Mutating an antibody Fv against a YdhG-like protein

The starting design is an antibody Fv that sits across strands and loops of a YdhG-like domain-containing protein from Cryobacterium, using both its heavy and light chains. All structures and effects described here are computed predictions that have not been tested by experiment.

Target: MTTPTPPPTTMAAYVAKPTGALAAVVTALRAKLDIGLPETSTELWHGHPVWMDDGVPVAGFKAYPTFVTVLFWRGQAIVDGSGKLNASGSAEMAEFKLRSIDDLDEALFDGWIQQVRELEAA

Starting design: VH: QVQLVQSGAEVKKPGASVKVSCKASGYTFTYYDMNWVRQAPRQGLEWMGMIEPDGGYTRYAQKFKDRVTMTRDTSTSTVYMELSSLRSEDTAVYYCARLLSLFSGGDNSDYWGQGTLVTVSS VL: DIVMTQTPLSLSVTPGQPASISCRSSESLPVIFGRPILYWYLHKPGQPPQLLIYLGSIRYSGVPDRFSGSGSGTDFTLKISRVEAEDVGVYYCMQDRNGLYTFGGGTKVEIK

Co-folded model of the target and the binder:
């Protein structure tokens, strides 16, 4: 008999739910986004983590059973030479998928975050 | 090609329950929330609730929360909406819909099932 | 809980003339990209609802440019610059506050 798992209501509870390879991914993503977007606050919107700058979503992620998707709301304005950042969602959004911590190129990701931070400051 | 195909029309007596199905195809079922919307004769559209197929998490409109149950079967890519304790005012066309989302990735699209007429009469 | 109030309830329009539909929310709507999280739908009898506008002003794919949306805060407007026979139906605004959706009461558009 399968009992539904209660949905997380806090960032901490959300990040604690993934297991295995994905646990390291969500932990790293939270740390990187918290550091890279210091002007933001975090909330759960539509059931997943979102970094909000004065009510404006900037970045977020959603964990699925086998991967995590990072979303940048102005991600199509990011200059990305790697080809890993793909258009997704609304016309301005882009996404990046991770299946393990090995998919996280830290310098590349930090660069994406810095570009988004600069877009929000302009 | 995305399709949402719903089960056929139902005729029910007051006090009974109805379970309407919505089979999704043409996309990755677990990536997108599924919503249920109805329209009674001479009435407007009403959002009833949603299910996140990945974890089975649900949110219901307050009006329906005590009578509606939404479930899914990921092996058949099908969502279900069950409405209990039917009244004559529950006579309506019931739609499943994958609504355009501003807080998640994926394609930037809005898809609706064909609708299921449920008639509640004595 | 946000209430969405539409006016008028119905509208008879001479073909080729403009139409304007108003939607008012009981509270200011959340904003993304400088735009309200507000949708406009057209519901024709016998068909599912069709999305016309999202984010208050962005036309959904395939929607003719005679449809435009505007507004902020609590007051929103859908305009049809030249009404055609295919535009007949009931128009609804819809809001999304953190996954809880509410439709307006609808505005019926007819050709006279």
């Amino acid at each position: 008999m399968t009992t539904p798992t209660p949905p997380p209501t806090t960032m901490a509870a959300y990040v604690a739910k993934p297991t295995g390879a994905l646990a390291a991914v969500v932990t790293a993503l939270r740390a990187k986004l918290d550091i890279g977007l210091p002007e933001t606050s975090t909330e759960l919107w539509h059931g997943h983590p979102v970094w909000m700058d004065d009510g404006v979503p900037v970045a977020g992620f959603k964990a699925y059973p086998t991967f995590v998707t990072v979303l940048f709301w102005r991600g199509q304005a990011i200059v990305d030479g790697s080809g890993k950042l793909n258009a997704s969602g609304s016309a301005e959004m882009a996404e990046f998928k991770l299946r393990s911590i090995d998919d996280l190129d830290e310098a590349l990701f930090d660069g994406w975050i810095q570009q988004v931070r600069e877009l929000e400051a302009a | 090609q995305v399709q949402l195909v719903q089960s056929g029309a139902e005729v029910k007596k007051p006090g009974a329950s109805v379970k309407v199905s919505c089979k999704a195809s043409g996309y990755t079922f677990t990536y997108y929330d599924m919503n249920w919307v109805r329209q009674a004769p001479r009435q407007g559209l009403e959002w009833m609730g949603m299910i996140e197929p990945d974890g089975g998490y649900t949110r219901y409109a307050q009006k329906f929360k005590d009578r509606v149950t939404m479930t899914r079967d990921t092996s058949t890519s099908t969502v279900y909406m069950e409405l209990s304790s039917l009244r004559s005012e529950d006579t309506a066309v019931y739609y499943c819909a994958r609504l355009l989302s501003l807080f998640s990735g994926g394609d930037n699209s809005d898809y609706w099932g064909q609708g299921t007429l449920v008639t509640v009469s004595s | 809980d946000i209430v969405m109030t539409q006016t008028p309830l119905s509208l008879s329009v001479t073909p080729g003339q403009p139409a304007s539909i108003s939607c008012r929310s009981s509270e200011s709507l959340p904003v993304i990209f400088g735009r309200p999280i507000l949708y406009w739908y057209l519901h024709k009898p016998g068909q599912p609802p069709q999305l016309l506008i999202y984010l208050g002003s962005i036309r959904y794919s395939g929607v003719p440019d005679r449809f435009s949306g505007s507004g902020s805060g609590t007051d929103f407007t859908l305009k049809i610059s030249r009404v055609e026979a295919e535009d007949v139906g009931v128009y609804y605004c819809m809001q999304d506050r953190n996954g809880l959706y509410t439709f307006g009461g609808g505005t019926k558009v007819e050709i006279k």

Numbering runs sequentially along each chain and follows no antibody scheme. Binder residues are marked heavy or light, and all others belong to the target.

In CDR-H3, heavy F103 lies against target W45, H46, P57 and W73, while the backbone nearby hydrogen-bonds to W73, S88 and G89. Light I32 and light F33 also meet W73. From CDR-L3, light D96, light N98 and light G99 all hydrogen-bond to H46. CDR-H1 and CDR-H2 cover the stretch from K62 to F67. Each round mutates the best design so far, called the parent.

Round 1 makes light N98F, replacing an asparagine that rests on target W45 and hydrogen-bonds to the backbone of H46. The mutation is likely to be strongly detrimental to binding relative to the parent. The phenylalanine touches E43, W45 and M52, but its ring cannot make the hydrogen bond, and light G99 loses its own bond to H46. Added packing appears to be a poor exchange for these polar contacts.

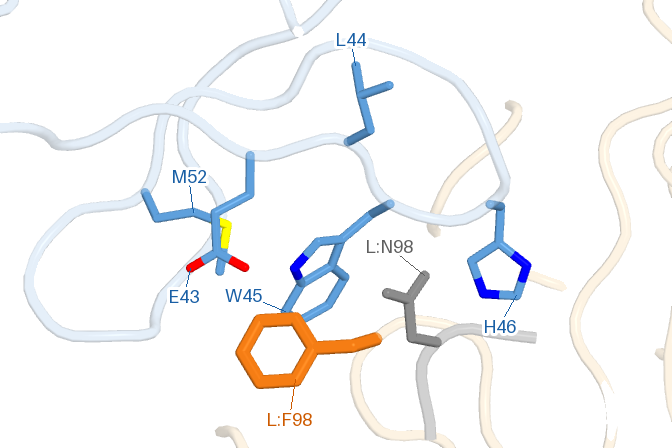
Light N98F beside target E43, W45, H46 and M52, with the old side chain gray, the new one orange and the target blue. The close-ups each come from a single predicted structure, whose polar contacts are dashed; the description keeps to bonds found in a majority of the models.

Round 2 makes heavy G106P, at a glycine whose backbone bonds to target S88 and G89. In this binder, the mutation is predicted to reduce binding sharply. The proline only grazes that loop, the pose shifts, and CDR-H3 loses its backbone bonds to W73 and H48. Proline has no amide hydrogen and restricts backbone angles, so it probably cannot hold the shape that glycine allows.

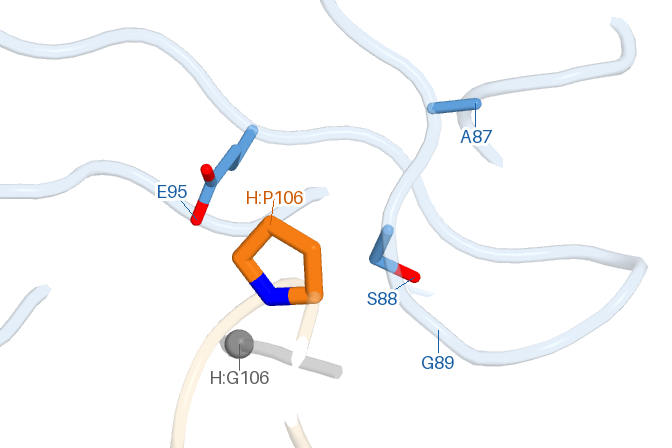
Heavy G106P with target A87, S88, G89 and E95.

Round 3 tests heavy R59L/light D96W. The arginine has no stable contact with the target, while the aspartate hydrogen-bonds to H46. This variant is predicted to leave the binder far less able to bind. It has no reliably modelled pose, so new contacts cannot be read. A bulky ring in place of a small polar partner for H46 is a plausible cause, though the pair does not separate the mutations.

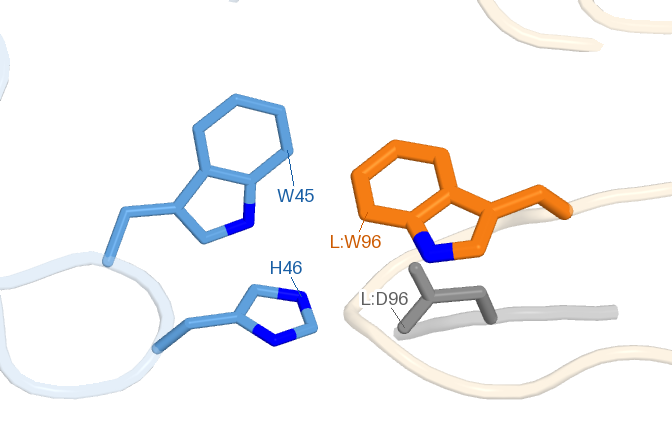
Light D96W with target W45 and H46.

Round 4 changes the same H46-bonded aspartate alone, as light D96S. This is likely to be very harmful to binding, and again the binder cannot be placed with confidence. Being small and polar is evidently insufficient here, which suggests that H46 needs the reach or charge of the carboxylate.

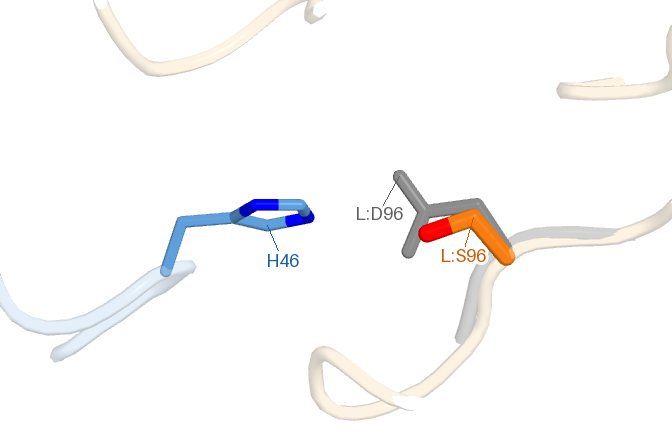
Light D96S, laid onto the parent's pose, beside target H46.

Round 5 makes heavy Y31P, removing a ring that lies on target Y64 and F67. The mutation leaves predicted binding about the same, and the parent stays. Proline keeps contact with Y64, gives up F67 and gains a backbone hydrogen bond to K62, changes that may roughly cancel.

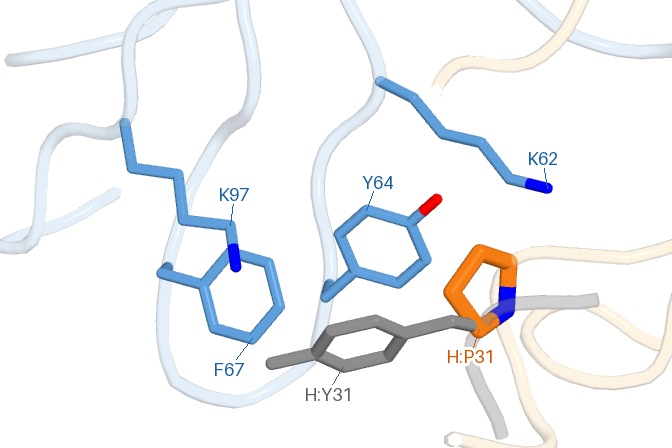
Heavy Y31P with target K62, Y64 and F67.

Round 6 tests heavy D54Y/light R35K. The aspartate sits against target P65, and the arginine just brushes E92. The variant is expected to be better able to bind, and it becomes the parent with both mutations. The tyrosine spreads over A63, Y64 and P65, while the lysine makes no lasting contact, and light F33 trades M93 for S90. Broader aromatic packing is the likelier source of the gain, although neither mutation is tested alone.

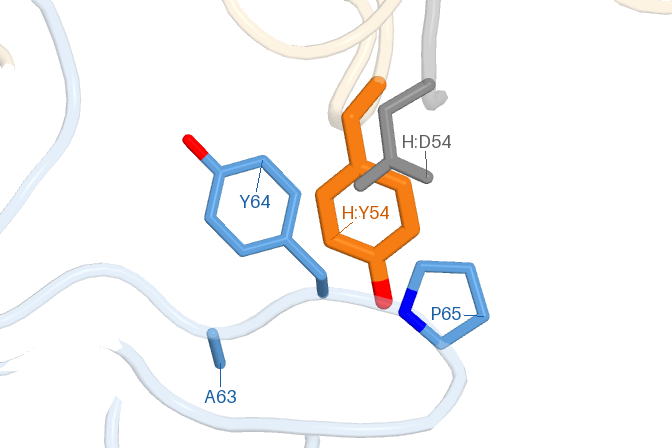
Heavy D54Y with target A63, Y64 and P65.

Round 7 tests heavy Y54D/light N98Q. It removes the tyrosine from target A63, Y64 and P65, and lengthens an asparagine that now bonds to the backbones of L44 and H46 while resting on W45. Relative to the parent, the pair is likely to be strongly detrimental. The aspartate reaches only P65. The glutamine keeps W45 but bonds to E43 instead, and heavy F103 loses its backbone bond to H48. Both mutations may contribute, with the longer amide apparently overshooting the target backbone.

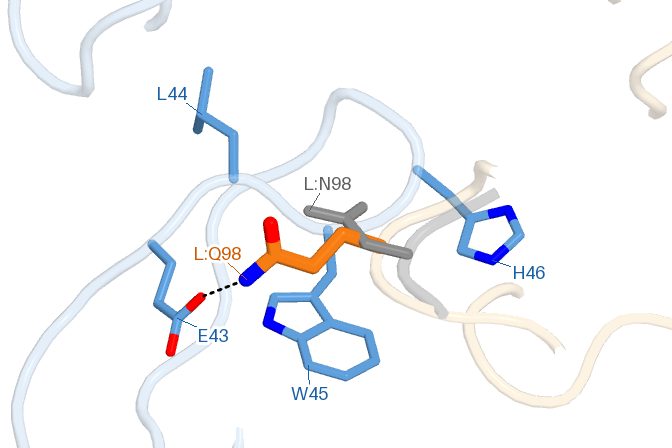
Light N98Q with target E43, L44, W45 and H46.

Round 8 makes heavy L102V, at a residue that holds target W73 through a backbone hydrogen bond. The mutation does not appreciably alter predicted binding and is not kept. Valine preserves the bond, and light F33 regains M93. The leucine side chain seems to contribute little that a shorter one would lose.

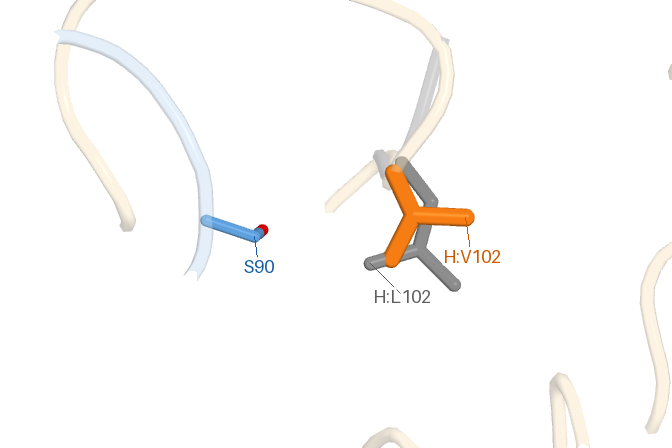
Heavy L102V near target S90.

Round 9 makes heavy T30I, where the threonine only skims target K62 and Y64. This variant is predicted to bind better, and it becomes the parent. Isoleucine settles against Y64, heavy F103 gains a backbone bond to K62, and light F33 picks up M93. Meanwhile heavy E52 gives up its salt bridge with K62 to lie against H48, and heavy Y54 loses A63. A nonpolar side chain plausibly suits this patch, but the wider rearrangement may matter as much.

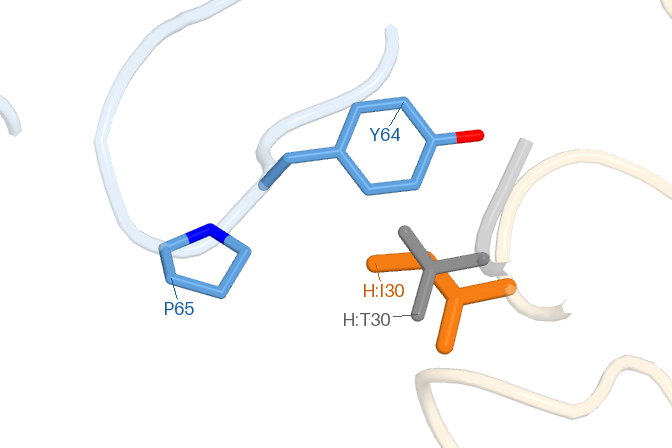
Heavy T30I with target Y64 and P65.

Round 10 makes heavy L102I, replacing the leucine whose backbone bonds to target W73. It is likely neutral for binding, and the parent stays. The W73 bond persists, though heavy F103 loses its bond to K62. Like valine, isoleucine finds no new packing, which may be why little changes.

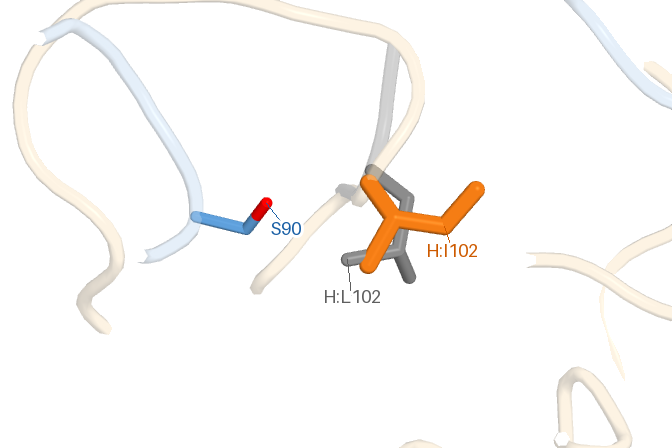
Heavy L102I near target S90.

Round 11 makes heavy G105S, at a glycine in glancing contact with target L71, S88, G89 and M93. Modelled binding is essentially unchanged, so the glycine remains. The serine hydrogen-bonds to E95, and heavy F103 adds contact with V50. The contacts do not explain why these additions bring no benefit.

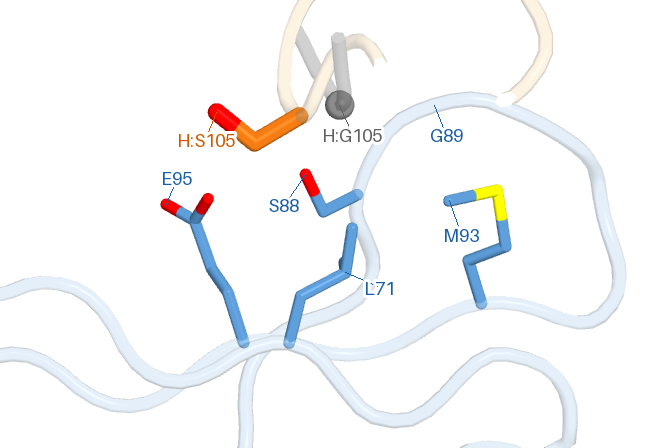
Heavy G105S with target L71, S88, G89, M93 and E95.

Round 12 tests heavy E52Y/heavy S101M. The glutamate lies against target H48, and the serine hardly reaches H46. The variant is expected to be much less able to bind. The tyrosine contacts H48 and K62, and the methionine meets H46. New hydrogen bonds form elsewhere, but heavy F103 loses its bond to K62 and heavy I30 slides from Y64 to P65. Crowding near the histidines or loss of negative charge near K62 could be responsible, and neither mutation can be singled out.

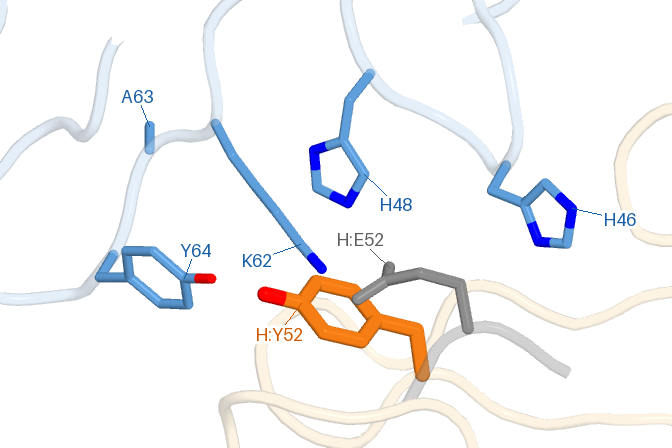
Heavy E52Y with target H46, H48, K62 and Y64.

Round 13 makes heavy L102F, again at the leucine that engages target W73 through its backbone. The mutation is likely beneficial for binding, and the variant becomes the parent. Phenylalanine keeps that bond and adds packing against M93. Heavy F103 gains V50, and heavy N108 bonds to the G89 backbone, while heavy G106 loses its bond to S88. The ring probably helps by reaching a methionine that leucine, valine and isoleucine all miss.

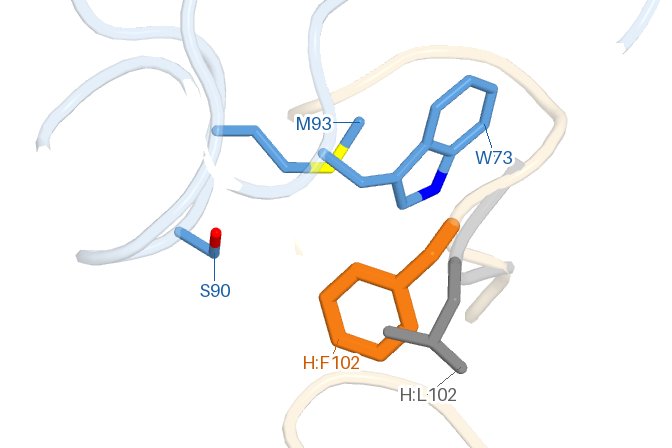
Heavy L102F with target W73, S90 and M93.

Round 14 tests heavy Y31A/heavy S101T. The tyrosine covers target Y64 and F67, and the serine sits at the edge of H46. Together the mutations reduce predicted binding. Alanine scarcely reaches Y64, and threonine engages H46 no more than serine does. Lost packing is a reasonable explanation, since the tolerated proline kept Y64 and added a backbone bond, but a cost from the threonine cannot be excluded.

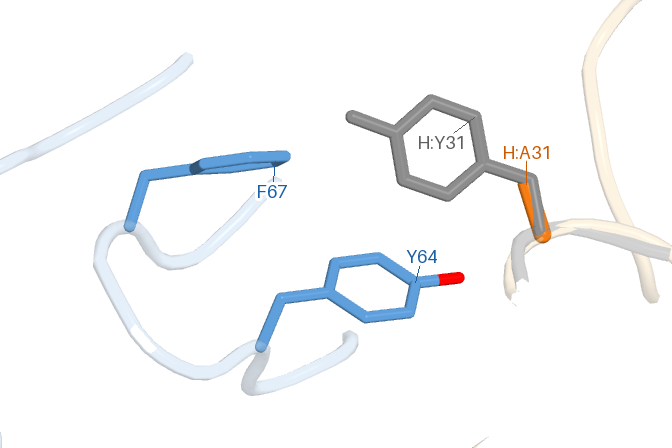
Heavy Y31A with target Y64 and F67.

Round 15 makes light I58K, at a CDR-L2 position with no persistent target contact. The variant is expected to bind about as well as the parent and is not kept. The lysine also stays clear of the target, which probably explains the tolerance.

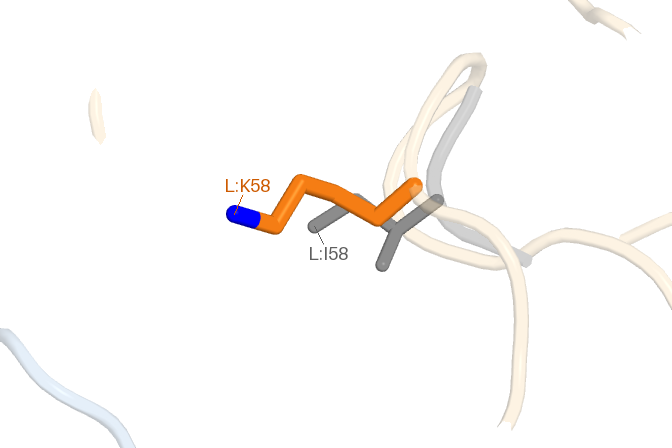
Light I58K, with no target residue close enough to be drawn.

The best design is the one from round 13, carrying heavy T30I/D54Y/L102F and light R35K. It is predicted to bind far better than the starting design, and its interface is modelled with confidence.

Final design: VH: QVQLVQSGAEVKKPGASVKVSCKASGYTFIYYDMNWVRQAPRQGLEWMGMIEPYGGYTRYAQKFKDRVTMTRDTSTSTVYMELSSLRSEDTAVYYCARLLSFFSGGDNSDYWGQGTLVTVSS VL: DIVMTQTPLSLSVTPGQPASISCRSSESLPVIFGKPILYWYLHKPGQPPQLLIYLGSIRYSGVPDRFSGSGSGTDFTLKISRVEAEDVGVYYCMQDRNGLYTFGGGTKVEIK

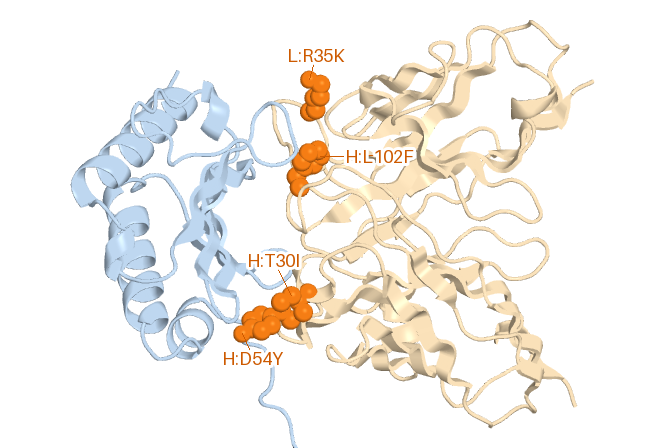
The final complex, with the target pale blue, the binder pale orange and the side chains that differ from the start as orange spheres.

The predictions favor a binder that meets target H46 and the neighboring backbone with precisely sized polar groups. That means keeping light D96 and light N98, supported by heavy D33 and the backbone of light G99. Beside them, the nonpolar surface formed by W45, V50, P57 and W73 is covered by heavy F103, with help from light I32 and light F33. Heavy G106 is best left as glycine so that its backbone can pair with G89.

The predicted gains accompany added nonpolar contact: an aromatic ring at heavy 102 for target M93, and isoleucine at heavy 30 and probably tyrosine at heavy 54 for the Y64 and P65 patch. Heavy 31 appears to need enough side chain to reach Y64. The predictions argue against proline at heavy 106, against trading the CDR-L3 hydrogen bonds for bulk or a different reach, and against enlarging heavy 52 and heavy 101 together. On this target, extra packing seems to help where it leaves the polar contacts around H46 intact and uncrowded.